A nanobody against an HxlR-type helix-turn-helix protein

The surface that this nanobody covers on its target, an HTH hxlR-type domain-containing protein from Pseudomonadota, is formed mostly by helices. It presents a tryptophan and several aliphatic side chains, interspersed with arginines and acidic residues. All structures and binding effects described here are model predictions, and experiments might show something different.

The target sequence is: MRDVLDRIGDQWSMLVLSSLWEGTKRFNELGRQIGDISKQMLSRTLRRLEQDGFVRRTVYAEVPPRVEYELTDLGRSFMEPMRALVVWADENHAAIRAARNHYQD

The starting nanobody sequence is: QLQLVESGGGLVQPGGSLRLSCEASGFISNIGVVYWYRQAPGKQRELVAFIASDGYTKYADSVKGRFTISRDNAKNTVYLQMNSLRPEDTAIYYCVTIRLVEGRLRLYWGKGTPVTVSS

In silico complex, binder last:
């Protein structure tokens, strides 16, 4: 049995979902915005997110075919707890740095 | 580079209305997803509403039916129409966006616009 957190809690999944939160994107746009992800890892991550129902992949019948990715309603629902976490981290960043600095002593 | 500036706050009587604006400036092609937060004196910030890039909206239960969020992408501006205002709506209102910049999530807050609802 797979844990949902194990499938979505990795850095690549979080970055892909965050990029698509800004709007619909093509594969190469996602890669450029994330920056340091390999094409193989991006492809694997998108496939997993599509399989789990977070991302919708749409193929437009053109020559060559145009492929776009967007968040599903489930994907959008995840962005709410993620936003809350980002805000929490921003509010607590100084306290966390202070605790880290004291640990070395 | 990206700056958010709120405006439209002020003093209003209970039952009154205000329209807040959140304008994005800097090198930006669109304002993205915008959240409105508010913070009353002595309380924690709370989410009021948000509007996604595609126009999807969501509201806190405390403001449903009274507040309406909208966007004008041509002006890089998001609006919060606040009707039927009550004293408990008194707070500093902030607009906020989260963007992925150079592989990092960055949080952008406006400076806030105060709203006072008082008789």

Residues are numbered sequentially along each chain, without an antibody numbering scheme. In the starting complex, CDR1 and CDR2 of the binder gather around target W21, CDR3 reaches from target L15 and Q33 across to V87 and D90, and framework residues meet target R83 and V87. Each mutant is made from, and compared with, the parent sequence, meaning the best design so far. Mutations are carried forward only when the mutant improves on it.

A52L enlarges a CDR2 alanine that rests against target W21. Versus the parent sequence, the mutant is predicted to bind worse. The leucine still touches W21 and also reaches target R76, so the contacts alone do not explain the loss.

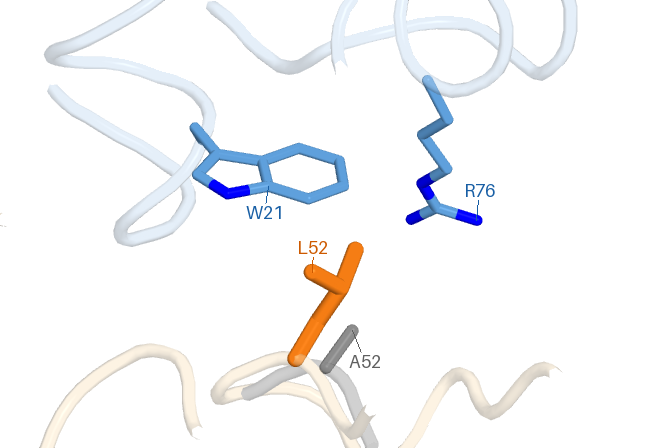
A52L beside target W21 and R76, with the old side chain in gray, the new one in orange and target residues in blue. Throughout, dashed lines are the polar contacts of just the one model drawn; the text follows the consensus of the predictions, so the two can differ.

L107T replaces a CDR3 leucine lying against target V87 and D90. The computed result is essentially no change from the parent sequence. Threonine keeps only the D90 contact, while binder G103 gains a backbone hydrogen bond to target I34. A smaller side chain appears tolerable here.

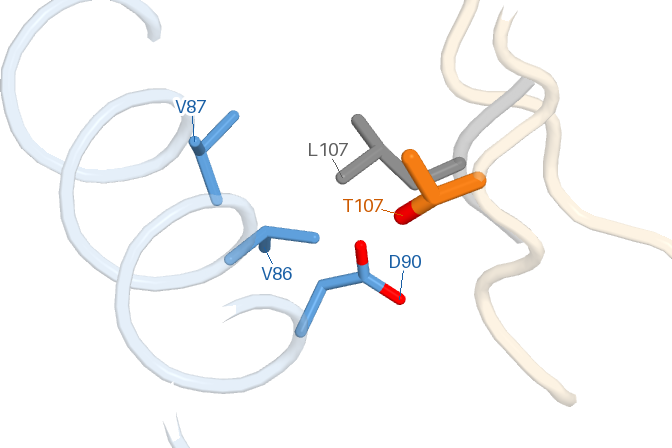
L107T with target V86, V87 and D90.

Y35I and L100E are made together. Y35, in CDR1, hydrogen-bonds to target W21 and lies against R83; L100, in CDR3, sits among target L15, S19, Q33 and I34, with its backbone hydrogen-bonded to E22 and Q33. The predicted effect on binding is strongly negative, and the mutant cannot be placed reliably on the target. Removing a hydrogen bond or putting a charge in a partly nonpolar site could each be responsible.

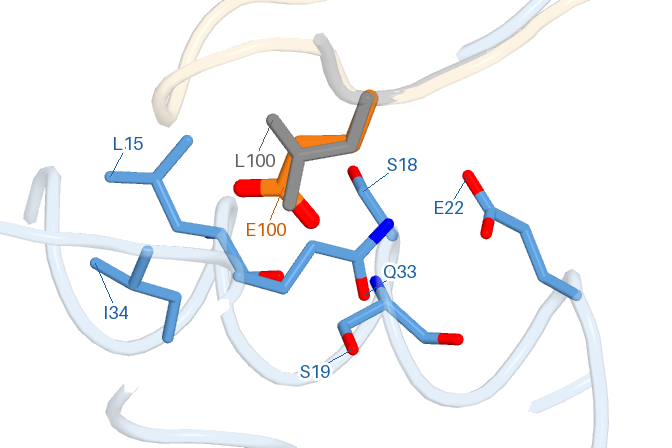
L100E, superimposed on the pose of the parent sequence, with target L15, S18, S19, E22, Q33 and I34.

I98W puts a large aromatic ring in place of a CDR3 isoleucine that contacts target R83 and V86. Set against the parent sequence, this mutant is modelled as a roughly equivalent binder. Tryptophan adds target W21 and M79, binder R99 forms a salt bridge with target E22, and the loop gains backbone hydrogen bonds to target Q33 and I34. A more extensive interface is thus not necessarily a better one.

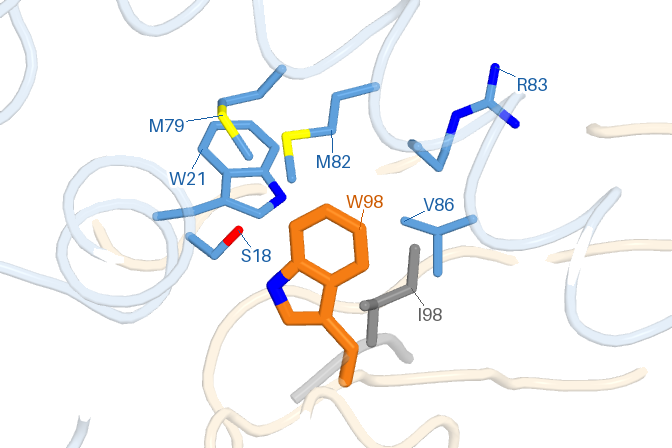
I98W among target S18, W21, M79, M82, R83 and V86.

G103K gives a side chain to a CDR3 glycine that only grazes target L15, Q33 and I34. The mutation is predicted to enhance affinity, and it enters the parent sequence. Lysine lies along target L15 and forms a salt bridge with D36, while binder L100 and L105 both gain contact with target S18. It probably suits the site because its hydrocarbon stem can cover a leucine while its charged tip reaches an aspartate.

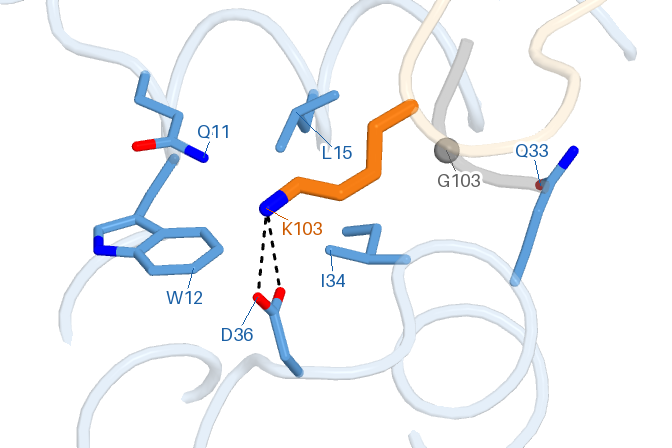
G103K with target Q11, W12, L15, Q33, I34 and D36.

L100T shortens the CDR3 leucine, which now contacts target L15, S18, S19 and Q33. The mutant is expected to bind worse than the parent sequence. Threonine makes new hydrogen bonds to target S18 and the backbone of L15 and S19, but binder K103 shifts toward target W12 and loses its salt bridge with D36. The new polar bonds may not repay that rearrangement and the loss of nonpolar bulk.

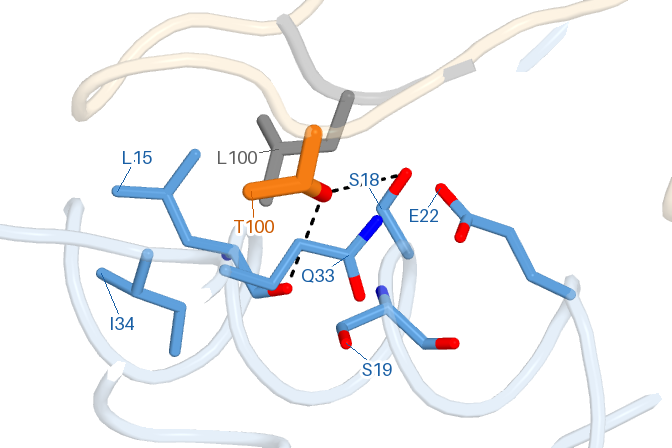
L100T with target L15, S18, S19, E22, Q33 and I34.

F50Y and D54Y introduce tyrosines into CDR2, where F50 touches target E80, and D54 pairs with target R76 while lying near the like-charged E70. The prediction is a large regression from the parent sequence. Y50 gains target W21 and a hydrogen bond to E80, whereas Y54 gives up the salt bridge and rests on target G23. The lost charge pair is a plausible cause, although the two mutations are not separated.

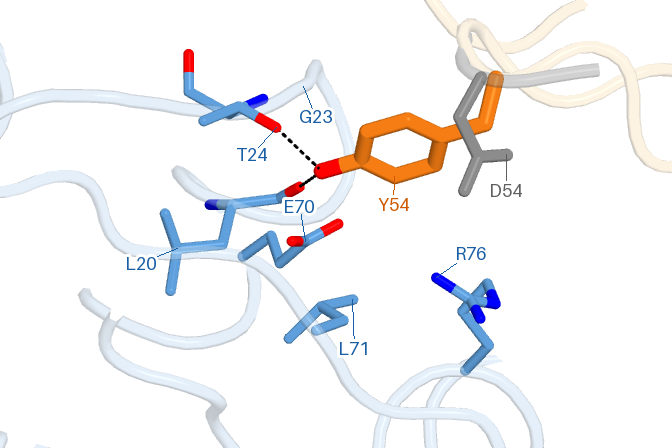
D54Y with target L20, G23, T24, E70, L71 and R76.

K103V exchanges the CDR3 lysine that spans target L15 and D36 for a short, branched residue. Its computed effect on binding is strongly negative, and no dependable bound arrangement emerges. Valine cannot form the salt bridge. Since glycine also lacks it yet gives a defined complex, branching next to the backbone may additionally disturb the loop.

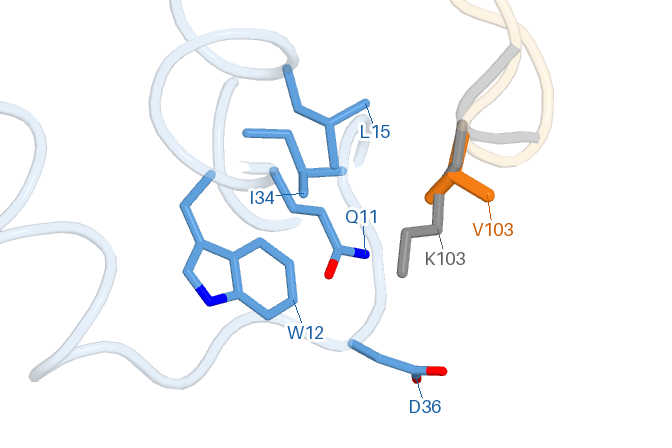
K103V with target Q11, W12, L15, I34 and D36.

Y35F removes only the hydroxyl from the CDR1 tyrosine that hydrogen-bonds to target W21 and leans on R83. Set against the parent sequence, the mutant is predicted to be a far weaker binder. Its position on the target becomes uncertain even though the ring is retained, which suggests that the hydroxyl's hydrogen bond helps to anchor the nanobody.

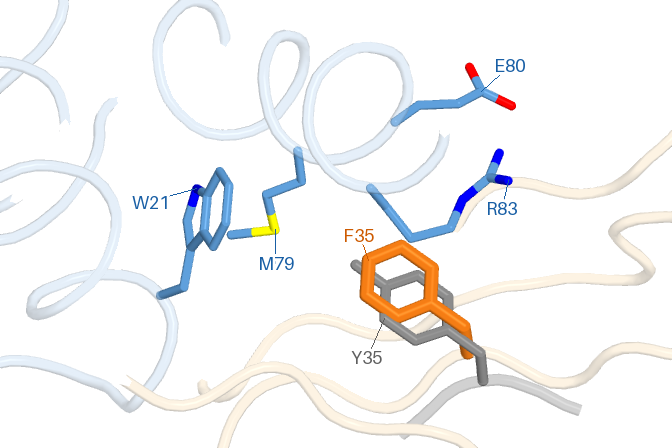
Y35F with target W21, M79, E80 and R83.

L100F places an aromatic ring where the CDR3 leucine meets target L15, S18, S19 and Q33. Compared with the parent sequence, it is predicted to reduce affinity sharply. Phenylalanine keeps the backbone hydrogen bonds but trades target S19 for I34, and binder K103 comes away from target L15. The rigid, flat ring probably fits this site less well than an aliphatic chain.

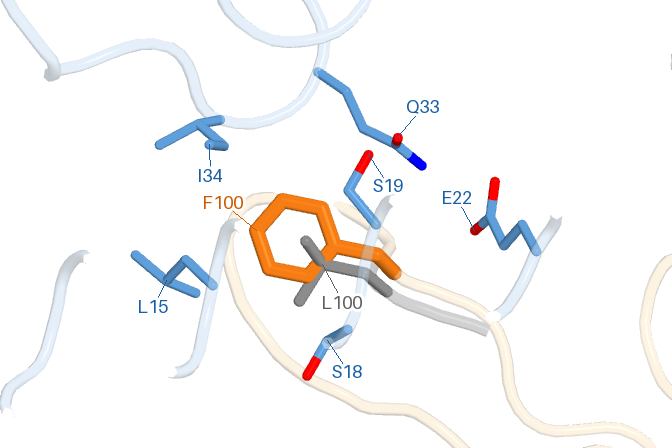
L100F with target L15, S18, S19, E22, Q33 and I34.

F50E and Y56H alter CDR2 aromatics that lie against target E80 and R76, respectively. Versus the parent sequence, the double mutant is modelled to bind better, and both mutations are carried forward. The contacts do not account for this, since E50 sits near the like charge of target E80 and H56 only brushes R76 in this structure. Neither mutation can be credited individually.

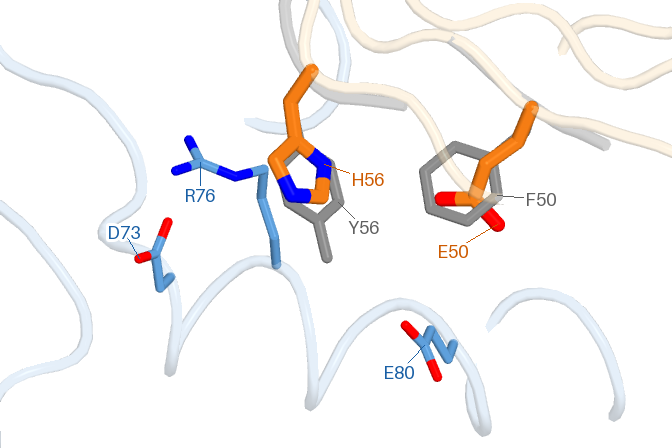
Y56H and F50E with target D73, R76 and E80.

A52W greatly enlarges the CDR2 alanine, which at this stage makes only glancing contact with target R76. The predicted result is an improvement, and W52 joins the parent sequence. The indole lies against target W21, L71, R76 and M79, and its broad face probably covers a largely nonpolar patch that alanine leaves open. Leucine fared worse here, albeit with different neighbours, so added bulk alone seems insufficient.

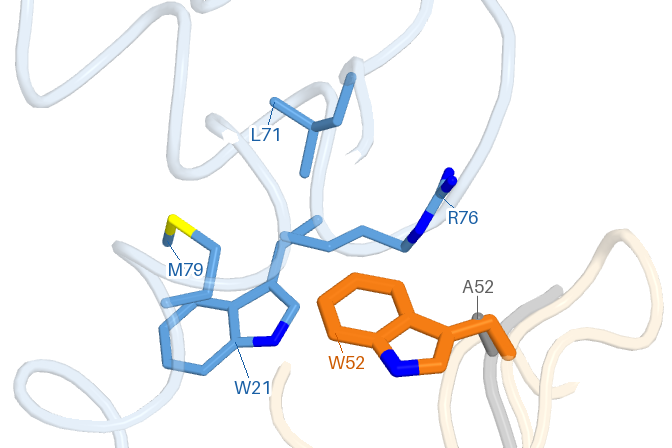
A52W with target W21, L71, R76 and M79.

K58G removes a CDR2 side chain that forms a salt bridge with target E80. The expected effect on binding is about neutral, and the lysine stays. Glycine makes no persistent contact with the target, so the bridge seems to contribute little, as often happens when water competes for both charges.

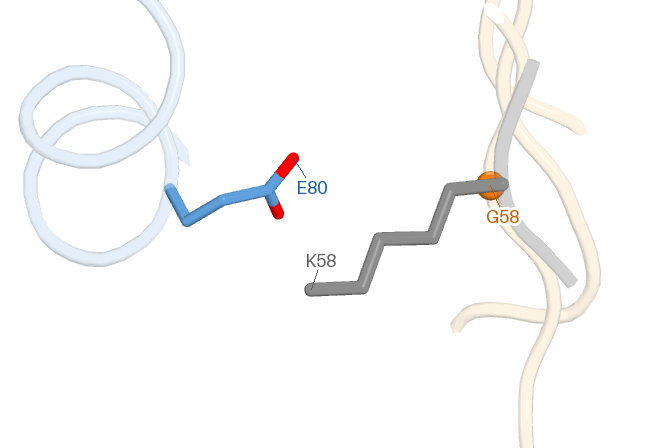
K58G beside target E80.

I98V trims the CDR3 isoleucine, now in contact with target W21 and R83. The mutant is computed to be about as good a binder as the parent sequence. Valine retains W21 and loses R83. Together with I98W, this suggests that the position accepts hydrophobic residues of quite different sizes.

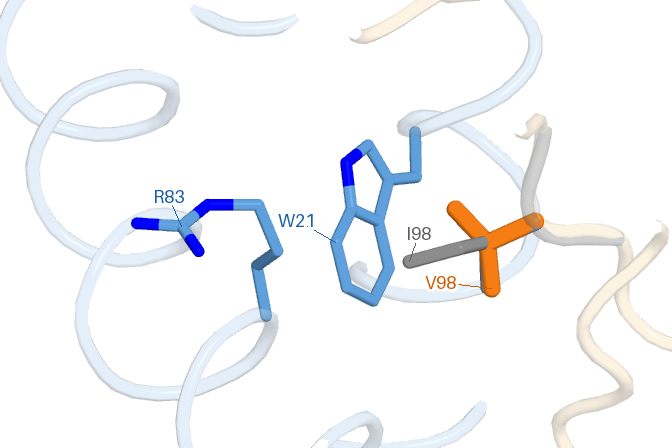
I98V with target W21 and R83.

L107Y brings a phenol ring to the CDR3 position that touches target V86, V87 and D90. Compared with the parent sequence, it is predicted to lower affinity greatly. Tyrosine keeps the valines but loses D90; binder W109 also loses target V87 and its hydrogen bond to D90, and binder I98 leaves target R83. Given that threonine was tolerated, the larger ring may be displacing its neighbours from the helix.

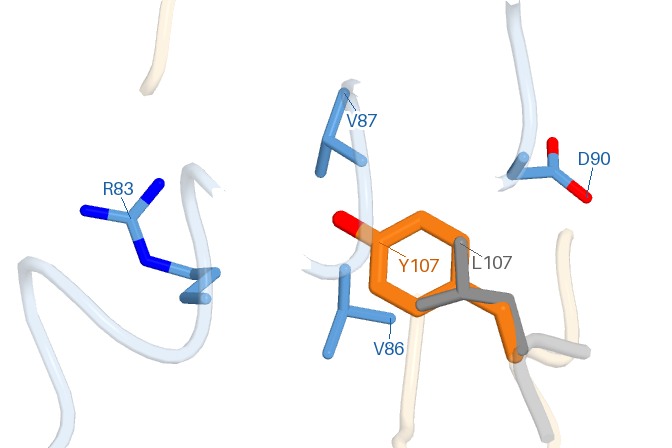
L107Y with target R83, V86, V87 and D90.

L100M substitutes an unbranched chain for the CDR3 leucine among target L15, S18, S19 and Q33. The mutant is predicted to bind about as well as the parent sequence, which keeps its leucine. Methionine preserves the backbone hydrogen bonds and all the packing except that with S18, presumably because it is nonpolar, flexible and close to leucine in size.

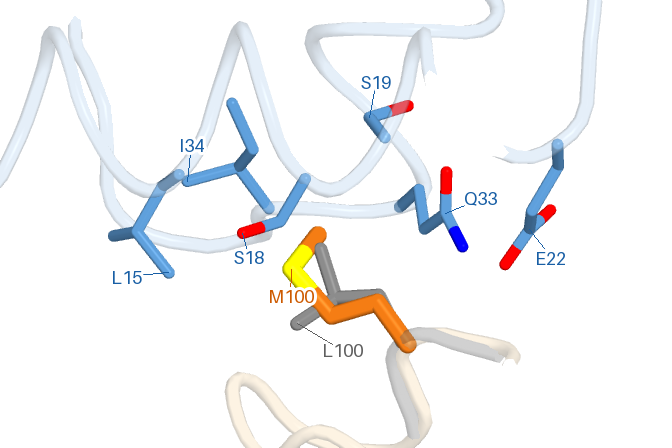
L100M with target L15, S18, S19, E22, Q33 and I34.

Y35V takes both ring and hydroxyl from the CDR1 tyrosine that engages target W21 and R83. The modelled outcome is a large regression from the parent sequence. Valine still touches R83, but the hydrogen bond to W21 disappears, as does that between binder Y37 and target R83. New salt bridges, from binder R45 to target E91 and binder E50 to target R83, apparently cannot replace what the tyrosine provides.

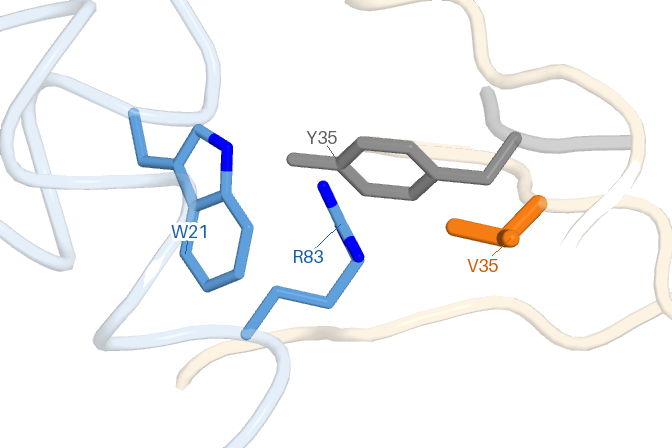
Y35V with target W21 and R83.

K58H puts a shorter, mostly uncharged residue in place of the CDR2 lysine paired with target E80. The predicted effect on binding is roughly neutral. Histidine, like glycine, has no lasting contact with the target, which supports the inference that this salt bridge is dispensable.

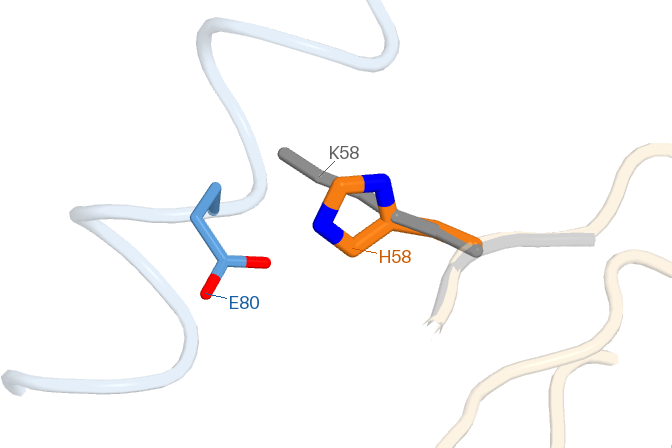
K58H beside target E80.

W52T and K103G together shrink the CDR2 tryptophan on target W21, L71, R76 and M79 and remove the CDR3 lysine on target L15 and D36. Set against the parent sequence, this mutant is expected to be a much weaker binder. Threonine reaches only W21, glycine cannot pair with D36, and binder W109 loses its hydrogen bond to target D90. The result agrees with the earlier gains at both positions, though it does not divide the loss between them.

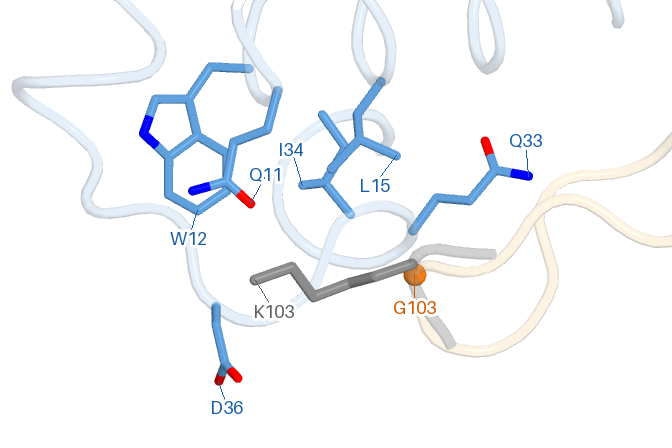
K103G with target Q11, W12, L15, Q33, I34 and D36.

The best design overall carries F50E, A52W, Y56H and G103K. It is predicted to bind far better than the starting nanobody, and its interface is modelled with confidence.

Its sequence is: QLQLVESGGGLVQPGGSLRLSCEASGFISNIGVVYWYRQAPGKQRELVAEIWSDGHTKYADSVKGRFTISRDNAKNTVYLQMNSLRPEDTAIYYCVTIRLVEKRLRLYWGKGTPVTVSS

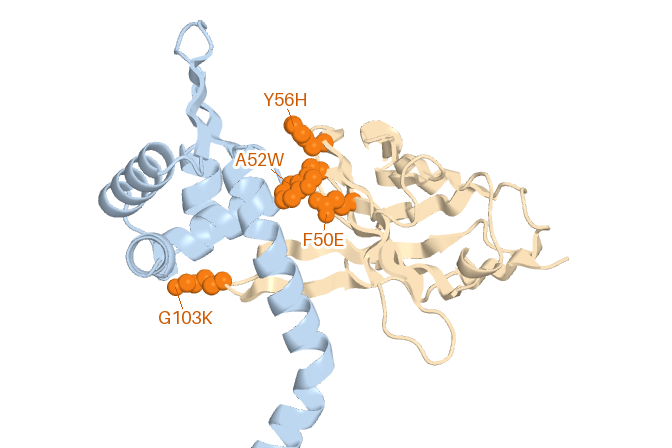
The whole final complex, with the target in pale blue, the binder in pale orange and side chains that differ from the start as orange spheres.

The predictions favor a binder that surrounds target W21, with a tyrosine at binder position 35 to hydrogen-bond to it and a tryptophan at 52 to cover it along with target L71, R76 and M79. In CDR3 they favor a medium-sized nonpolar residue at 100, leucine or methionine, against target L15 and Q33, and a lysine at 103 that reaches target D36. Binder D54, paired with target R76, seems worth keeping, and E50 with H56 is preferred to the original aromatics, although both conclusions rest on double mutants.

Binder position 58 can do without its charge, 98 accepts smaller or larger hydrophobic residues, and 107 tolerates leucine or threonine. The predictions disfavor removing the hydroxyl at 35, as well as leucine at 52, threonine or phenylalanine at 100, valine at 103 and tyrosine at 107. On this surface, predicted binding appears to depend more on matching the shape and chemistry of these few sites than on adding contacts elsewhere.